Biochemist: A glutamate stands on a helix in the middle of this site, one turn from a lysine. The target is a CYTH domain-containing protein from the Patescibacteria group, and the binder is a nanobody.

Target: MQNEIEVRFLEINKDELLEKLKVLGADDHGEVMLEEVIIYDPELTWLKEKRFIRLRKSGENITCTYKEHRAQAVDGAHEIEFNVTDLDKACDLFEKIGLPPFRRQQKKRHTLTLGDTTIDIDTWPNIPTYVELEGPSEETLRTVAKNLGFDWGKEAVFDDAKMVIEGRYGIPVGTLRWFTFDRIE

Starting nanobody: EVQLVESGGGLVQPGGSLRLSCAASGFTSSRYLTAWFRQAPGKEREGVSGISSITGATYYADSVKGRFTISSDNAKNTVYLQMNSLRPEDTAVYYCARDVFDDDDSDSEFGEYYWGKGTLVTVSS

Co-folded model of the target and the binder:
């Protein structure tokens, strides 16, 4: 969404937050495991060129995305995206044509909506569960956060997920080959 | 030009200690992660430890937890890895890497780390 803003609140108690959201009348869309595979060329030249292939499984939906950032393009990005039916078979195909998986990562995401605000409760491996609020305005998000018991001035975090993982918790996720609940290396 | 230079590697007996240094120069941002990686002959590179310049939070791989300590000296722009109770399995080339946080990160899950050239640690009786 082009006009969406977001804020994170770290180290939350998921059960307590879910109960508050239920009292506030939020629509509960459930929890899914998000699974991603990041693919670069074997020489890793795509890192410098900001090019990658991403396979992302969200529930039953699996997408394959190729993305590159072109300095001369208006938005600086070019993207090809389509659905696939099997994550492992897609990875096998890419490996057979010389593009082996580089990193596998997982996250649990429990999504709710409250009016025009999306609430994502995320749990990464070795990271305390946090919540992300996404909505149309800071005023809306401040109101939702207050109703959930958060102190915006002391607790709001505007960093993205990589910054939280690396910047707040010191985990070098950008160079890990595995960032999954069973394996971190 | 940004640069990471590792030092402090060498030959040590099992049970011994070494301290690795990673000296950084040319970086303009104070917001970064510095990490140590290692690669043994015939094996893939693996993460060892990391430290955030923002919070000081640290990470250790399970294989080194309790034996290795990462720390930073901001005045010297240097990150250290204190390696105690060394084992033959710790023999590897140790690399320092840095991920610099900026506002122009894409929605990509991976940014470019800056890498040093490595320093060899050999643990041998």
């Amino acid at each position: 969404m082009q006009n969406e803003i977001e804020v994170r609140f770290l180290e939350i108690n998921k059960d307590e937050l879910l109960e508050k959201l239920k009292v506030l009348g939020a629509d509960d869309h459930g929890e899914v495991m998000l699974e991603e595979v990041i693919i670069y060329d074997p020489e890793l030249t795509w890192l410098k060129e900001k090019r990658f292939i991403r396979l992302r499984k969200s529930g039953e939906n699996i997408t394959c995305t190729y993305k590159e950032h072109r300095a001369q393009a208006v938005d600086g990005a070019h993207e090809i995206e389509f659905n696939v039916t099997d994550l492992d078979k897609a990875c096998d195909l890419f490996e057979k044509i010389g593009l082996p998986p580089f990193r596998r990562q997982q996250k649990k995401r429990h999504t709710l909506t409250l009016g025009d605000t999306t609430i994502d409760i995320d749990t990464w491996p070795n990271i305390p569960t946090y919540v992300e609020l996404e909505g149309p305005s800071e005023e809306t998000l401040r109101t939702v956060a207050k109703n959930l018991g958060f102190d915006w001035g002391k607790e709001a975090v505007f960093d993205d997920a990589k910054m939280v993982i690396e910047g707040r918790y010191g985990i070098p996720v950008g160079t890990l080959r595995w960032f999954t609940f069973d394996r971190i290396e | 030009e940004v640069q990471l230079v590792e030092s402090g590697g060498g030959l040590v007996q099992p049970g011994g200690s070494l301290r690795l240094s990673c000296a950084a120069s040319g970086f303009t941002s104070s917001r970064y992660l510095t990490a140590w990686f290692r690669q043994a002959p015939g094996k893939e590179r693996e993460g060892v430890s990391g430290i955030s310049s923002i919070t000081g939070a640290t990470y250790y791989a399970d294989s080194v937890k309790g034996r290795f300590t990462i720390s930073s000296d901001n005045a010297k722009n240097t990150v250290y890895l204190q390696m105690n109770s060394l084992r033959p399995e710790d023999t590897a080339v140790y690399y320092c890497a840095r991920d610099v946080f900026d506002d122009d990160d894409s929605d990509s899950e991976f940014g470019e780390y800056y890498w040093g050239k490595g320093t060899l640690v050999t643990v041998s009786s």

Structural biologist: That is the target's E166, with K162 beside it and a loop through P172 and G174 just beyond. Numbering runs sequentially along each chain, without an antibody scheme. All structures and outcomes here are computed rather than measured. Each trial is compared with the template, the best design so far.

Biochemist: What does E109I do in the nanobody's CDR3?

Structural biologist: It ranks worse. E109 lies against the target's I38 and hydrogen-bonds to Q105, despite the like charge of E36 nearby. Isoleucine cannot make that bond, but the variant has no reliable placement, so the cause is uncertain. The starting design remains the template.

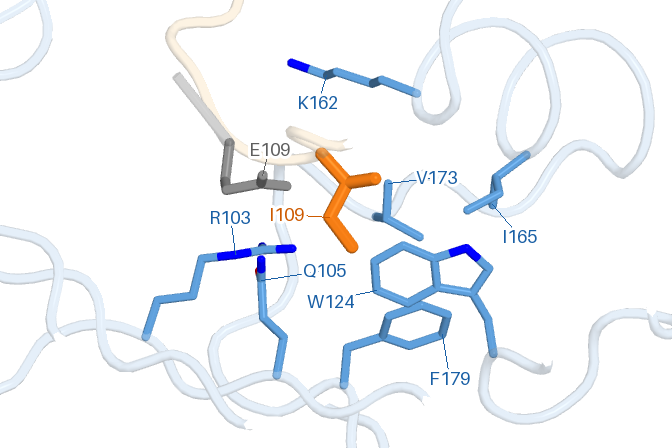
E109I near the target's Q105, W124 and I165, with the old side chain gray, the new one orange and target residues blue. Throughout, dashed lines are the polar contacts of just the one model drawn; the text follows the consensus of the predictions, so the two can differ.

Biochemist: And D99R, also in CDR3?

Structural biologist: This ranks better and becomes the template. D99 forms a salt bridge with the target's K162 but sits against E166, acid beside acid. R99 pairs with E166 instead, probably turning a repulsion into an attraction. The binder's S108 and F110 also pick up contacts with K162.

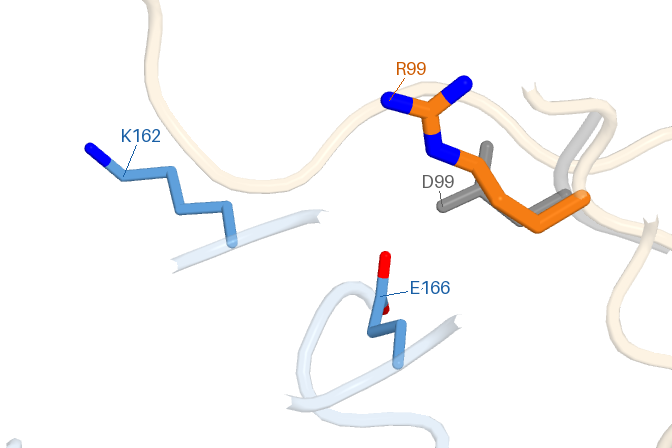
D99R with the target's K162 and E166.

Biochemist: What about Y59F/S106D/F110V/G111L?

Structural biologist: Together they rank better, and all are carried forward. In CDR2, F59 keeps the target's I171 and P172 and reaches I184. In CDR3, position 106 goes from grazing H69 to salt bridges with R54 and K67. V110 leaves the phenylalanine's place around K162 and I165 for Y40, L47 and F102. L111, where glycine offered little, rests on K162 and hydrogen-bonds to G174, backbone to backbone. No single change can be credited.

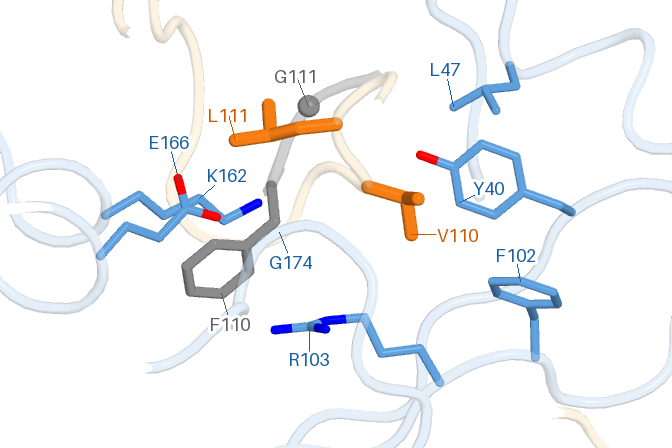
F110V and G111L with the target's Y40, L47, F102, K162 and G174.

Biochemist: How does R31K fare in CDR1?

Structural biologist: It ranks far worse, although the charge is preserved, and is dropped. R31 only brushes the target's M163, and the lysine variant cannot be docked with confidence. The contacts don't explain so large a loss.

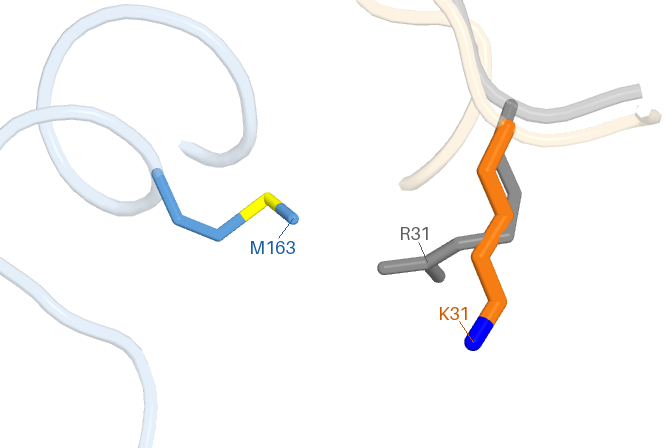
R31K beside the target's M163.

Biochemist: Next is S52A/F101Y/D104F/L111F.

Structural biologist: The set ranks far worse, so the template stands. In CDR2, A52 touches the target's G167 and R168 but loses the serine's hydrogen bond to the G167 backbone. Y101 adds a bond to E166, and F104 removes a like charge near D160 while making little contact. F111 adds contact with E166 but loses the backbone bond to G174. The lost bonds may matter, but this trial cannot apportion blame.

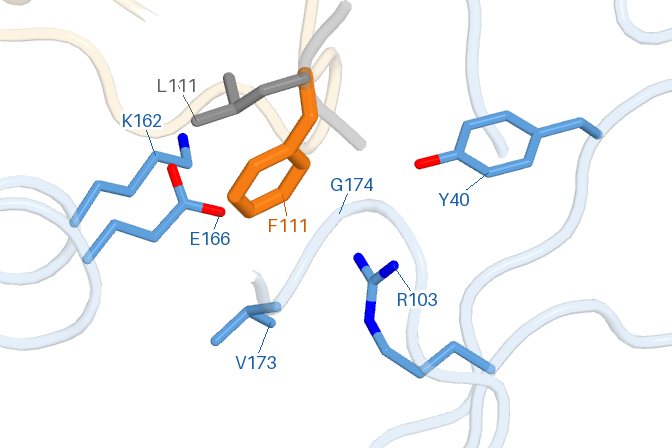
L111F among the target's K162, E166, V173 and G174.

Biochemist: And Y113Q, at the end of CDR3?

Structural biologist: Far worse is how it ranks, and the tyrosine stays. Y113 hydrogen-bonds to the target's E166 while lying across P172, G174 and T175. Glutamine holds only G174, bonding to its backbone, and the nanobody sits differently. The tyrosine seems to serve both as a broad surface and as a partner for the acid.

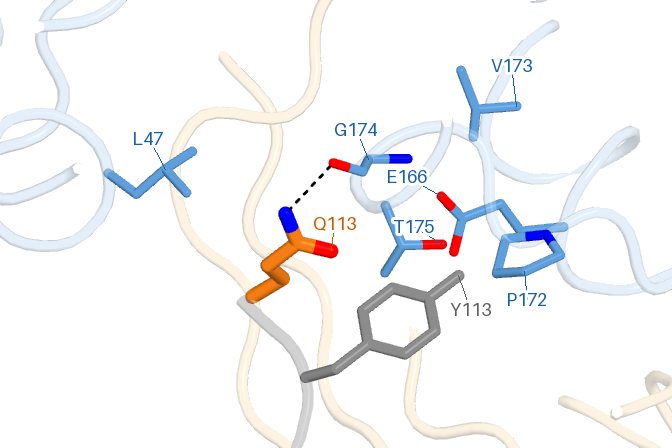
Y113Q with the target's E166, P172, G174 and T175.

Biochemist: What happens with F101Q?

Structural biologist: That also ranks far worse and is discarded. F101, in CDR3, covers the target's helix at M163, E166 and G167, where glycine's lack of a side chain lets a ring come close. Glutamine yields no dependable complex, which suggests this patch suits a flat, nonpolar partner.

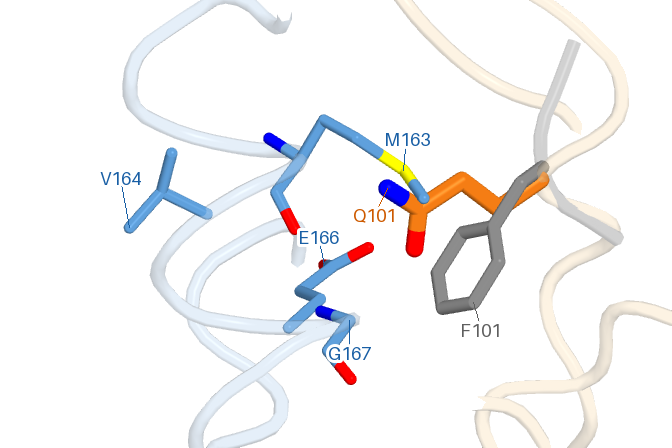
F101Q laid onto the earlier design's pose, with the target's M163, E166 and G167.

Biochemist: What does S108W do?

Structural biologist: It ranks better and gives us a new template. S108 hydrogen-bonds to the target's E36 and R54 and touches F52. The tryptophan lies elsewhere, among Q105, W124, A161, K162, I165 and V173. Burying a large ring in that mostly nonpolar pocket plausibly outweighs the lost bonds. The rest of CDR3 adjusts too: E109 gains a salt bridge with the target's R54, Y113 bonds to the G174 backbone, and V110 and E112 leave L47.

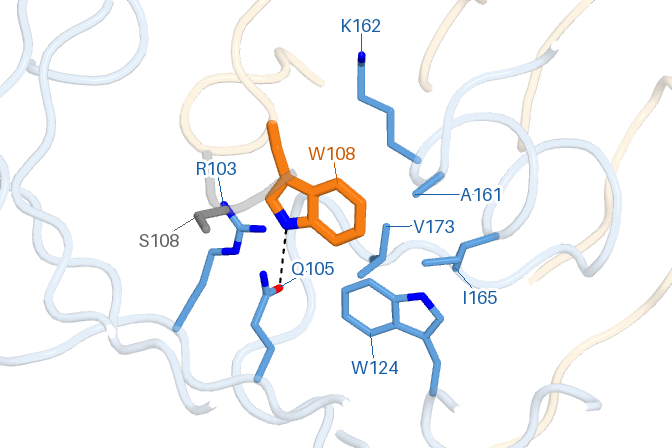
S108W, with the old binder laid onto the new pose, among the target's Q105, W124, A161, K162, I165 and V173.

Biochemist: How about A35R in CDR1?

Structural biologist: The variant ranks far worse, with no trustworthy pose, so alanine is retained. A35 sits against the target's P172, which the binder's L33 and F37 also touch. There is probably no room for a long, charged side chain.

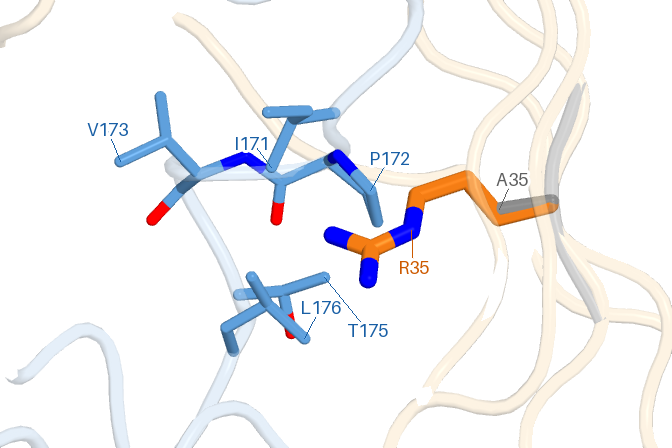
A35R laid onto the earlier design's pose, near the target's I171, P172 and T175.

Biochemist: And F59M in CDR2?

Structural biologist: It ranks far worse, and we keep F59. Methionine still meets the target's I171 and P172 but no longer I184. A rigid ring may span this nonpolar patch better than a flexible chain, though that is a small difference for such a drop.

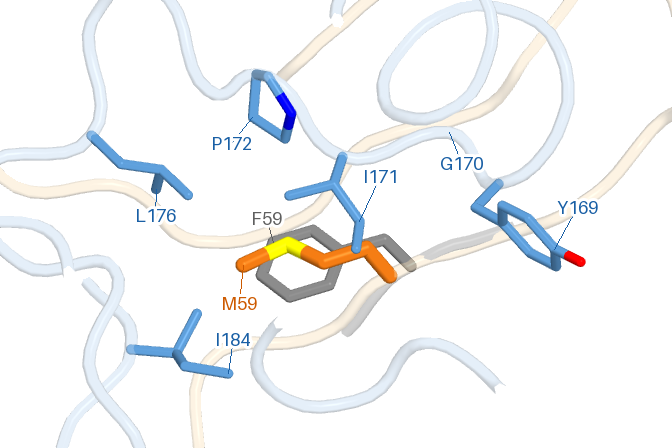
F59M with the target's I171, P172 and I184.

Biochemist: What comes of L111E?

Structural biologist: A far worse ranking, leaving the template unchanged. L111 leans on the target's K162. A glutamate might be expected to pair with that lysine, but it ends up near E166, where repulsion is likely. The binder's T55 also loses its bond to the G167 backbone.

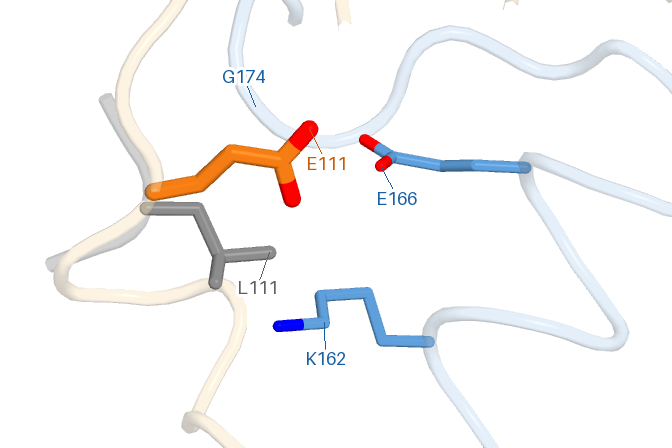
L111E with the target's K162, E166 and G174.

Biochemist: What about Y113K?

Structural biologist: Lysine ranks far worse and is not kept. It could in principle pair with the target's E166, yet no convincing complex emerges. Like glutamine, it lacks the ring that covers P172, G174 and T175, so an aromatic shape seems important here.

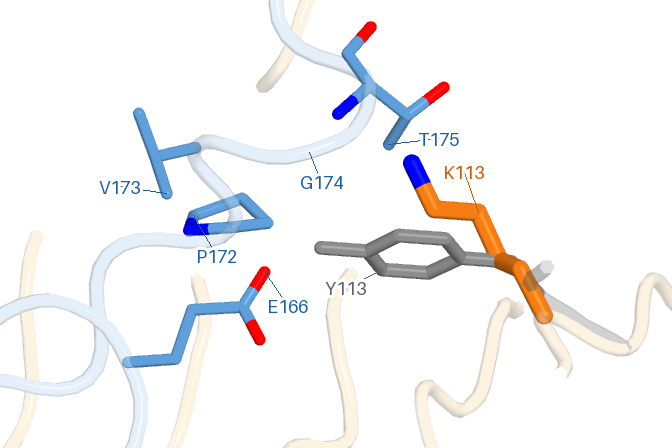
Y113K laid onto the earlier design's pose, with the target's E166, P172, G174 and T175.

Biochemist: And F101Y on its own?

Structural biologist: Alone, it ranks far worse, so phenylalanine stays. Y101 keeps the target's M163, E166 and G167 and adds a hydrogen bond to E166, while the binder's T55 loses its bond to G167. With glutamine also faring badly, the position appears to disfavor polar groups. An extra hydrogen bond need not improve predicted binding.

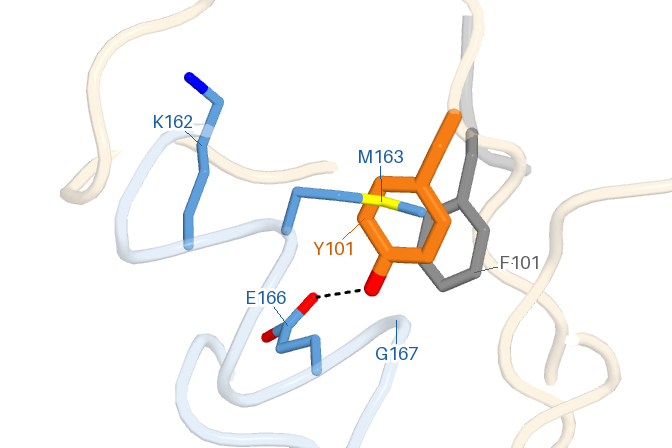
F101Y with the target's M163, E166 and G167.

Biochemist: What does E112G do in CDR3?

Structural biologist: It ranks worse and is set aside. E112 only skims the target's K50, and glycine makes no lasting contact. Elsewhere, the binder's R99 loses its close fit against E166 and comes near the like charge of K162. Glycine may loosen the loop.

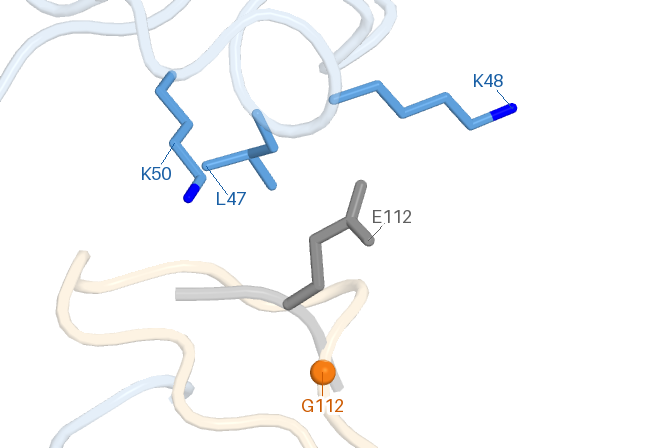
E112G near the target's L47, K48 and K50.

Biochemist: And D106N?

Structural biologist: The amide ranks worse, so the acid remains. In this template, D106 forms a salt bridge with the target's K50, whereas asparagine has only glancing contact with K50 and K162. The two side chains are nearly the same shape, so the charge is probably what counts.

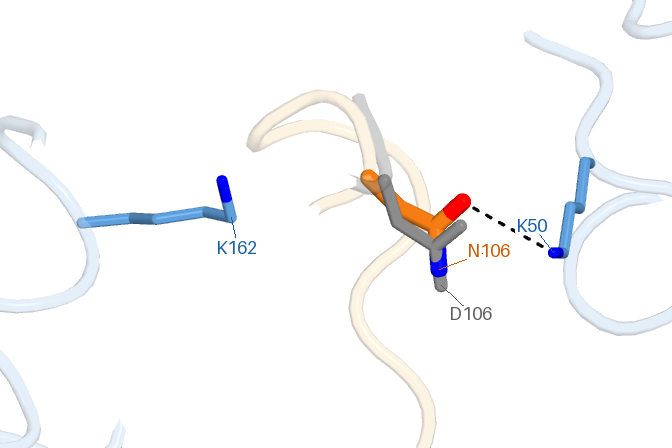
D106N with the target's K50 and K162.

Biochemist: How does I54W fare in CDR2?

Structural biologist: It ranks worse and is not adopted. The binder's I54 hardly meets the target's M163 and G167, while tryptophan spreads over both, plus D159 and R168. However, the binder's D106 loses its salt bridge with K50, which may offset the added surface.

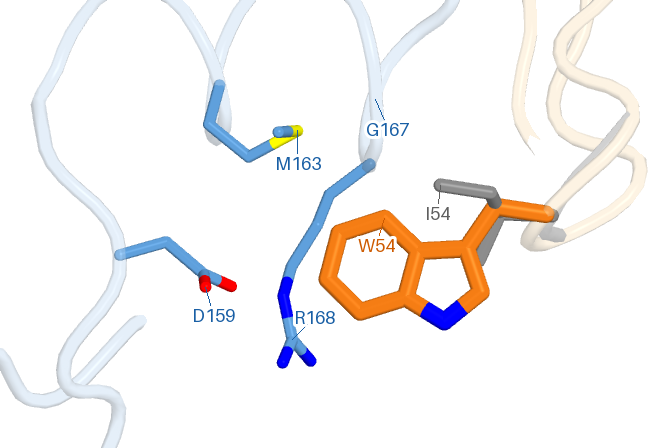
I54W with the target's D159, M163, G167 and R168.

Biochemist: Which design is best overall?

Structural biologist: The one carrying Y59F/D99R/S106D/S108W/F110V/G111L. It ranks far better than the start, and its interface is predicted with confidence.

Final nanobody: EVQLVESGGGLVQPGGSLRLSCAASGFTSSRYLTAWFRQAPGKEREGVSGISSITGATFYADSVKGRFTISSDNAKNTVYLQMNSLRPEDTAVYYCARRVFDDDDDDWEVLEYYWGKGTLVTVSS

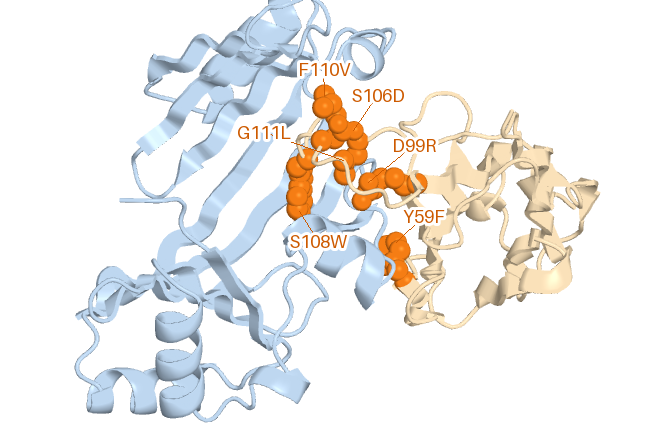
The whole final complex, target pale blue and binder pale orange, with side chains that differ from the start as orange spheres.

Biochemist: So what does this target want from a binder?

Structural biologist: The predictions favor surrounding the target's E166 with an arginine at binder position 99, a tyrosine at 113 and a phenylalanine at 101. They favor a tryptophan at 108 in the pocket lined by W124, I165 and V173. Around the target's P172, they prefer a small residue at binder position 35 and a ring at 59. The binder's acids at 106, 107 and 109 meet the target's K50, K67 and R54, while S52 and T55 bond to the backbone of G167.

They disfavor acids facing E166, as at binder positions 99 and 111, polar groups at 101, flexible chains replacing the rings at 59 and 113, and more bulk at 35 or 54. R31 and E112 are best left alone despite their light contact with the target.